Target, a PIN domain-containing protein from Cyanophyceae (possibly a single domain of it): MSAIVFDSSVVIAILKQERGFESAESSLSDALISTVNLSEVSTYLARNSVPSDTIQEVLANFPIQVVPFDESLAIQAGCLYSSCKHLGLSLGDRACLALAMSRKRTVLTADKVWSKLDLGITIQVLR

Starting binder, a 65-residue minibinder: MEDIDRLLKQIKNERAREALQEFYEVVREAAEEADSEDDREQVEELERILFFFLRFFARRRRKRR

Predicted starting complex, target first:
């Protein structure tokens, strides 16, 4: 069973309990997330007035596998710029894609725009 | 009609329970101060986040095997 890479939109959809979130929640313990996308989730929580101690405690216990955004992944994310620029994908989006490409894994996202990418990896959109 | 106290009592991880108690206080204060539709929408989002974590931690086993 291959781990799926989540972008931050999927984790946020789970937290908001958006329609369809249950299937992604069931996969959390088998999923990977970049530290850049984890930072985006932390930012979302902080913007929603979640206290800092709460953010730290709940994310430390979240069952998702956190993968550091190291030098190799940072360069790979930069190399994706030309492939992603027409879709307006952020650095965080490209960090997610770089992780998935480096590990040869499927990406799960809640953003339908990602379905337009042709990067040689499987991209699933949360529904 | 929320069972927040029940869910908090079910959380075995003491640090998580304390952190979520603090978050609940923030949510309660926001709900008491809500004046506009935007405020109420924000409170609803906070409540969804709070209840996700309450249910998540209430389901977890406290001890290792």
């Amino acid at each position: 069973m291959s781990a799926i890479v989540f972008d931050s939109s999927v984790v946020i959809a789970i937290l908001k309990q958006e329609r369809g979130f249950e299937s992604a929640e069931s996969s959390l313990s088998d999923a990977l997330i970049s530290t850049v996308n984890l930072s985006e989730v932390s930012t979302y929580l902080a913007r929603n007035s979640v206290p800092s101690d709460t953010i730290q405690e709940v994310l430390a216990n979240f069952p998702i596998q956190v993968v550091p955004f190291d030098e190799s992944l940072a360069i790979q994310a930069g190399c994706l710029y030309s492939s992603c620029k027409h879709l307006g994908l952020s650095l965080g989006d490209r960090a997610c894609l770089a992780l998935a490409m480096s590990r040869k894994r499927t990406v799960l996202t809640a953003d339908k725009v990602w379905s337009k990418l042709d990067l040689g990896i499987t991209i699933q959109v949360l529904r | 009609m929320e069972d927040i106290d029940r869910l908090l009592k079910q959380i075995k991880n003491e640090r998580a329970r304390e952190a979520l108690q603090e978050f609940y206080e923030v949510v309660r204060e926001a709900a008491e101060e809500a004046d506009s539709e935007d405020d109420r929408e924000q409170v609803e989002e906070l409540e969804r986040i709070l209840f996700f974590f309450l249910r998540f931690f209430a389901r977890r086993r406290r001890k290792r095997r």

The site combines helices and loops. The target's I14, L15, L45, V58 and F62 offer nonpolar surface, as do V50, P51 and P63, among polar residues such as Q17, Y44, N48, S49, T54 and N61 and the acidic E25, D53 and E57. The binder meets it with helix 2, which bears A19 and F23, and helix 3, which bears F52, F53, F56 and F57. All structures here are models, and every effect on binding is a prediction drawn from them, not a measurement. Each step alters the template, the best design so far, and is compared with it. Changes always name binder residues.

The first step is A16L in helix 2, where the alanine only grazes the target's E57. The result is a predicted gain. Leucine lies against the target's E57, V58 and N61, probably covering surface that a methyl group cannot reach. Elsewhere, the binder's N13 forms a hydrogen bond to the target's N61, and its L20 and F56 settle against the target's V58 and E25, respectively. This design becomes the template.

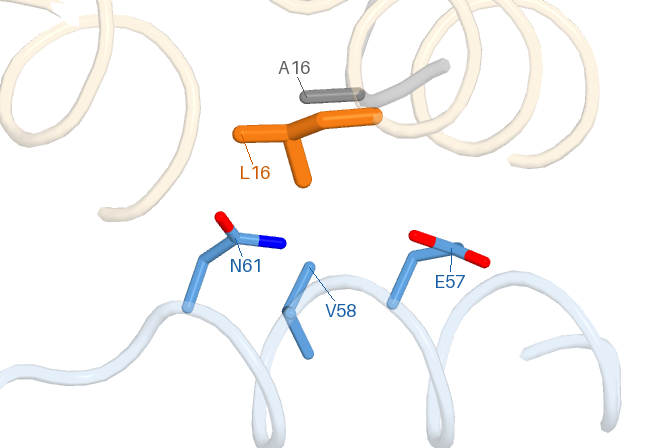
A16L beside the target's E57, V58 and N61, with the old side chain in gray, the new one in orange and target residues in blue. The close-ups each come from a single predicted structure, whose polar contacts are dashed; the description keeps to bonds found in a majority of the models.

Next comes R59K in helix 3. The arginine pairs with the target's E25 in the starting model but has no steady partner in this template. Predicted binding is essentially unchanged. Lysine finds no partner either, and keeping the charge at a loosely engaged position seems to matter little. The template stays.

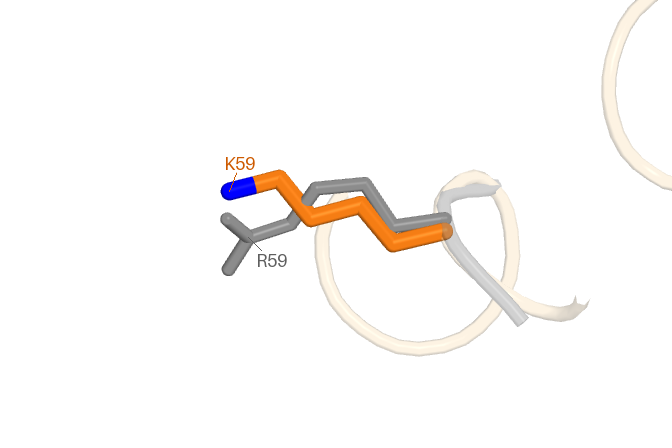
R59K, with no target residue near enough to be drawn.

Step three combines V26R in helix 2 with R59K and R61S in helix 3. The valine rests on the target's P51, while neither arginine holds a lasting contact. Again the prediction hardly moves. The new R26 also rests on that proline, plausibly through the aliphatic part of its side chain, and the other two positions remain unengaged. None of these changes is kept.

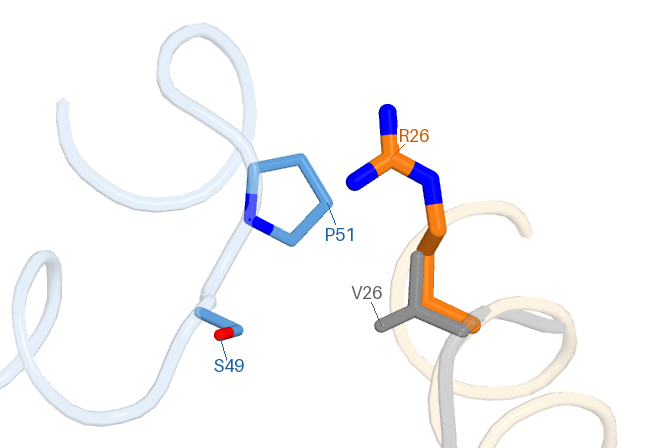
V26R near the target's S49 and P51.

Q42L, F52T and F53M then alter helix 3 together. The glutamine brushes the target's R47 and N48. Of the phenylalanines, F52 covers the target's I14, L15, Q17 and F62, and F53 meets its L15, V58 and F62. A predicted loss follows. L42 makes no steady contact, T52 touches the target's L15 and hydrogen-bonds to its backbone and to Q17, and M53 reaches the target's L15, L45 and V58. Neither replacement for phenylalanine retains the target's F62. The new hydrogen bonds may be poor compensation for aromatic packing, though the three changes cannot be separated.

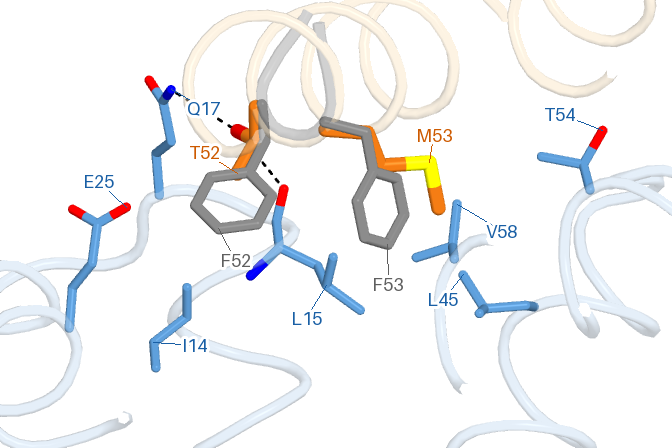
F52T and F53M among target residues including I14, L15, Q17, L45 and V58.

The fifth step joins E22D, E45Q and F52D. In helix 2, E22 leans on the target's P51, close to the like charge of its D53. In helix 3, E45 hydrogen-bonds to the target's Y44, and F52 occupies the patch around its L15. The combination gives a predicted loss. D22 falls out of contact, Q45 bonds to the target's N48 instead, and D52 lies against the target's K16 with a backbone hydrogen bond to Q17. Other contacts rearrange, with the binder's L20 leaving the target's V58. A short, charged side chain is probably ill suited to the nonpolar surface that the ring covered.

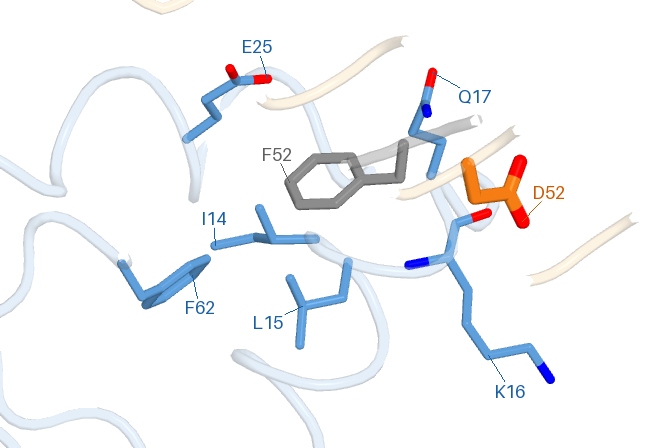
F52D with the target's I14, L15, K16, Q17, E25 and F62.

E45Q and F52D appear next with E2T. The binder's E2 sits in a loop without a steady target contact, while E45 and F52 engage the target's Y44 and L15 patch as before. This too is a predicted loss. T2 stays unengaged, Q45 again turns to the target's N48, and D52 touches only its K16. Since position 22 is unaltered here, suspicion falls on the two changes shared with the previous step.

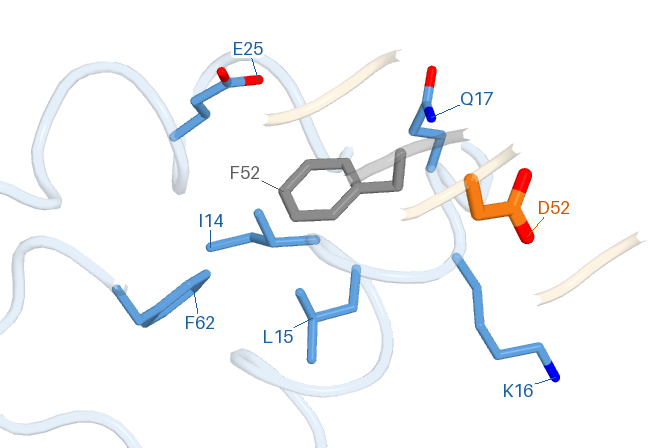
F52D, from the combination with E2T and E45Q, near the target's I14, L15, K16, Q17 and F62.

Step seven makes L20M, E22S and F52S, replacing residues that lie against the target's V58, P51 and L15 patch, respectively. The models again show a predicted loss. M20 only skims the target's T54 and V58, S22 has no steady contact, and S52 reaches just its K16. The binder's F53 also slips off the target's F62. Serine is neutral, so the trouble at position 52 may be the missing ring as much as any added charge, although the helix 2 changes could contribute.

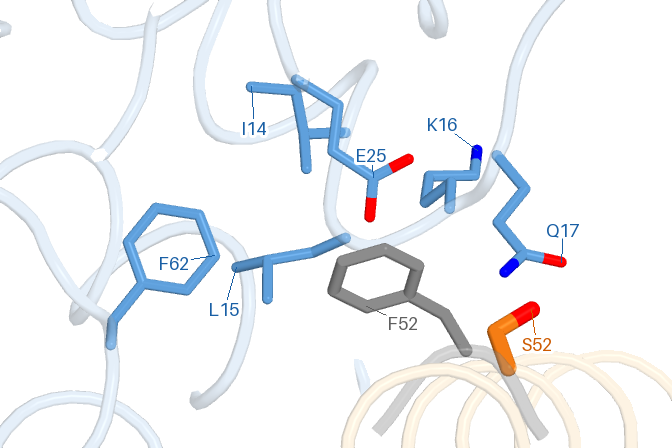
F52S with the target's I14, L15, K16, Q17, E25 and F62.

E22K, tried alone, reverses the charge of the glutamate that touches the target's P51 and lies near its D53. Predicted binding stays about level. Lysine does form a salt bridge with that aspartate, but the proline contact goes. A solvent-exposed ion pair often yields little once the cost of displacing water is paid, which may apply here. The template is retained.

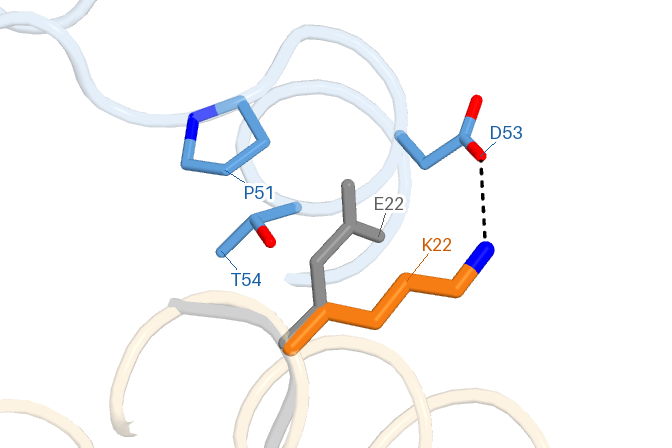
E22K beside the target's P51, D53 and T54.

The ninth step brings L46E, R60L and R61S, all in helix 3. The leucine makes only glancing contact with the target's N48, and neither arginine has a steady partner. The outcome is a large predicted gain. E46 lies against the target's S49 and hydrogen-bonds to it, while L60 and S61 remain unengaged. The binder's F53 adds the target's L45, and its V26 loosens from the target's P51. A carboxylate plausibly suits this polar loop position better than leucine does, but no variant isolates it, and removing two positive charges may also matter. All three changes enter the template.

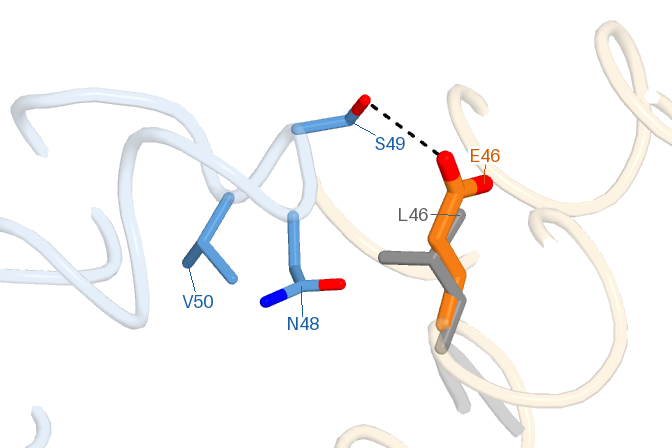
L46E beside the target's N48, S49 and V50.

On this template, V26R, I49V and F52D are made together. V26 now just brushes the target's S49 and P51, I49 in helix 3 lies on its Y44 and N48, and F52 still covers the L15 patch. The predicted loss is large. R26 reaches the target's P51, the shorter V49 exchanges the target's Y44 for V50, and D52 keeps only the target's L15. The binder's Q42 also loses a hydrogen bond to the target's N48. Removal of the ring is again a likely cause, with the share of the other changes unknown.

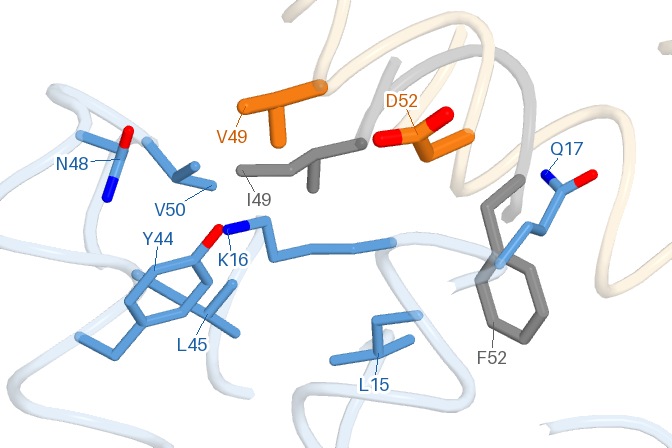
F52D and I49V among target residues including L15, Q17, Y44, N48 and V50.

A30H enlarges a helix 2 residue that has no steady contact with the target. No appreciable change is predicted. Histidine just reaches the target's S49, which the binder's F23 now also touches, and the binder's R15 forms a salt bridge with the target's E57. Position 30 seems too peripheral to contribute much, and alanine stays.

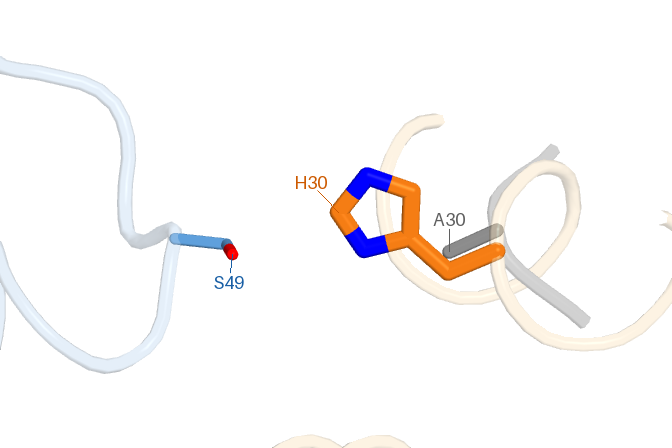
A30H near the target's S49.

Step twelve makes F52D by itself, removing the ring from the target's I14, L15, Q17 and F62. On its own it produces a large predicted loss. Aspartate lies against the target's K16 and makes a backbone hydrogen bond to its Q17. The binder's F56 picks up the target's I14, but its L20, E22 and Q42 all lose contacts. This change is therefore sufficient to damage the modeled interface. Taken with the threonine and serine variants, it suggests that the patch needs a large nonpolar side chain, which may also help seat both helices.

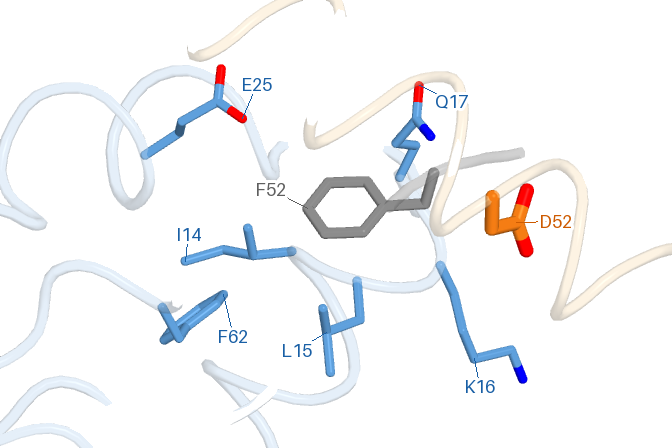
F52D as a single change, with the target's I14, L15, K16, Q17, E25 and F62.

N13D alters a binder loop residue that hydrogen-bonds to the target's N61. The prediction is about the same as for the template. The bond disappears and the aspartate sits near the like-charged E57 of the target. Both effects look unfavorable, so the contacts do not explain the tolerance. Asparagine is kept.

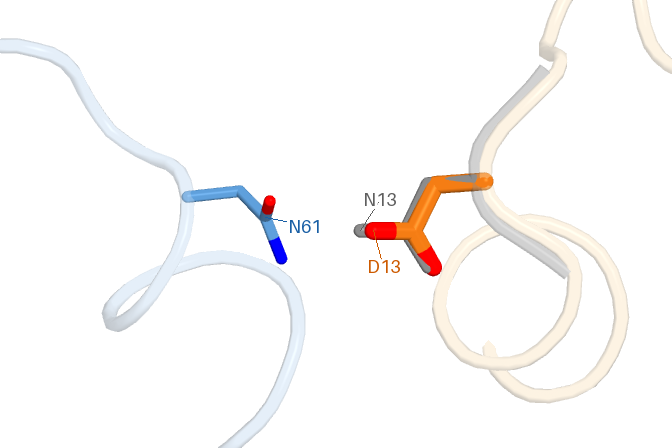
N13D near the target's N61.

A19P, F53A and F57Y follow as a group. In helix 2, A19 fits against the target's T54 and E57, with a backbone hydrogen bond to that threonine. In helix 3, F53 spans the target's L15, L45, V58 and F62, and F57 meets its V58 and N61. Together the changes bring a large predicted loss. P19 preserves the alanine's contacts, and Y57 keeps its packing while adding hydrogen bonds to the backbone of the target's V58 and F62. A53, however, touches nothing steadily. The vacated space is the most evident explanation, though proline may also strain helix 2.

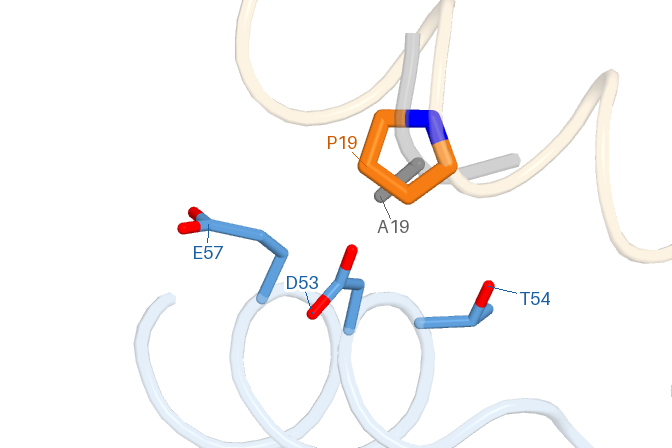
A19P beside the target's D53, T54 and E57.

A19I then changes only the alanine that sits against the target's T54 and E57. A large loss is predicted. Isoleucine touches both residues and the target's D53 as well, but the backbone hydrogen bond is gone, and the binder's L20 and E22 leave the target's V58 and P51. The bulky, branched side chain probably holds helix 2 away from a surface that alanine lets it approach closely.

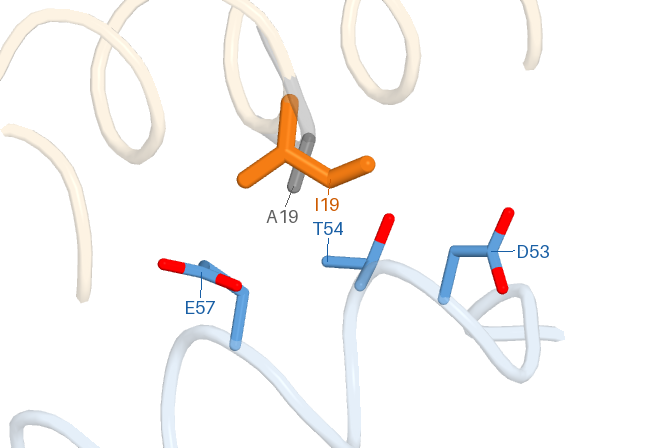
A19I beside the target's D53, T54 and E57.

E45Q is made singly, at the glutamate that hydrogen-bonds to the target's Y44. It proves neutral in the prediction, and the template stands. Glutamine keeps the bond, suggesting that the charge is dispensable. Although the template differs, this also supports F52D as the likelier source of the losses in steps five and six.

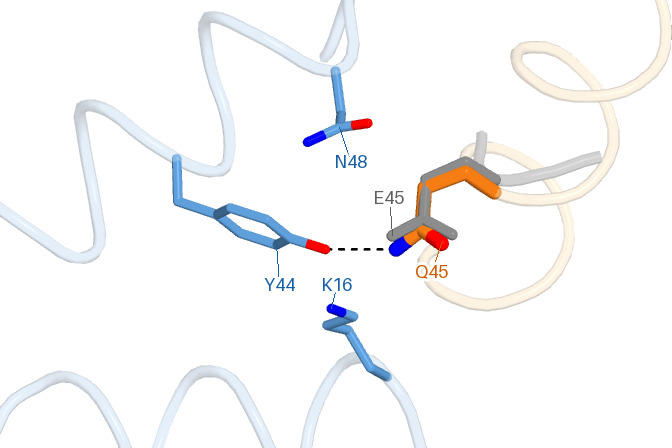
E45Q with the target's K16, Y44 and N48.

The best design is the template from step nine, which carries A16L, L46E, R60L and R61S and shows a large predicted gain over the start, with a confidently modeled interface.

Final binder: MEDIDRLLKQIKNERLREALQEFYEVVREAAEEADSEDDREQVEEEERILFFFLRFFARLSRKRR

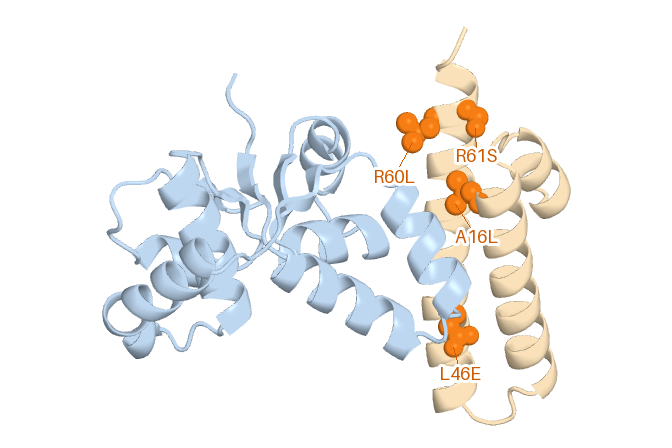
The whole final complex, with the target in pale blue, the binder in pale orange and side chains that differ from the start as orange spheres.

Against this target, the predictions favor an aromatic face on binder helix 3. The clearest case is F52, over the target's I14, L15 and F62. The binder's F53 appears to serve similarly around the target's L45 and V58, though it changes only in combinations, and its F56 and F57 extend that face toward the target's P63 and N61. On helix 2, the models prefer leucine at position 16, reaching the target's V58 and N61, and a small residue at 19, close against its T54. At the polar margin they favor glutamate at binder position 46, facing the target's S49, as part of a set with L60 and S61. Binder position 45 accepts either glutamate or glutamine as a partner for the target's Y44, and the changes tried at 13, 30 and 59, like the charge reversal at 22, make little predicted difference. The things to avoid are a small polar or charged residue at 52, branched bulk at 19 and, probably, a truncated side chain at 53. In these models, added hydrogen bonds do not make up for lost nonpolar packing.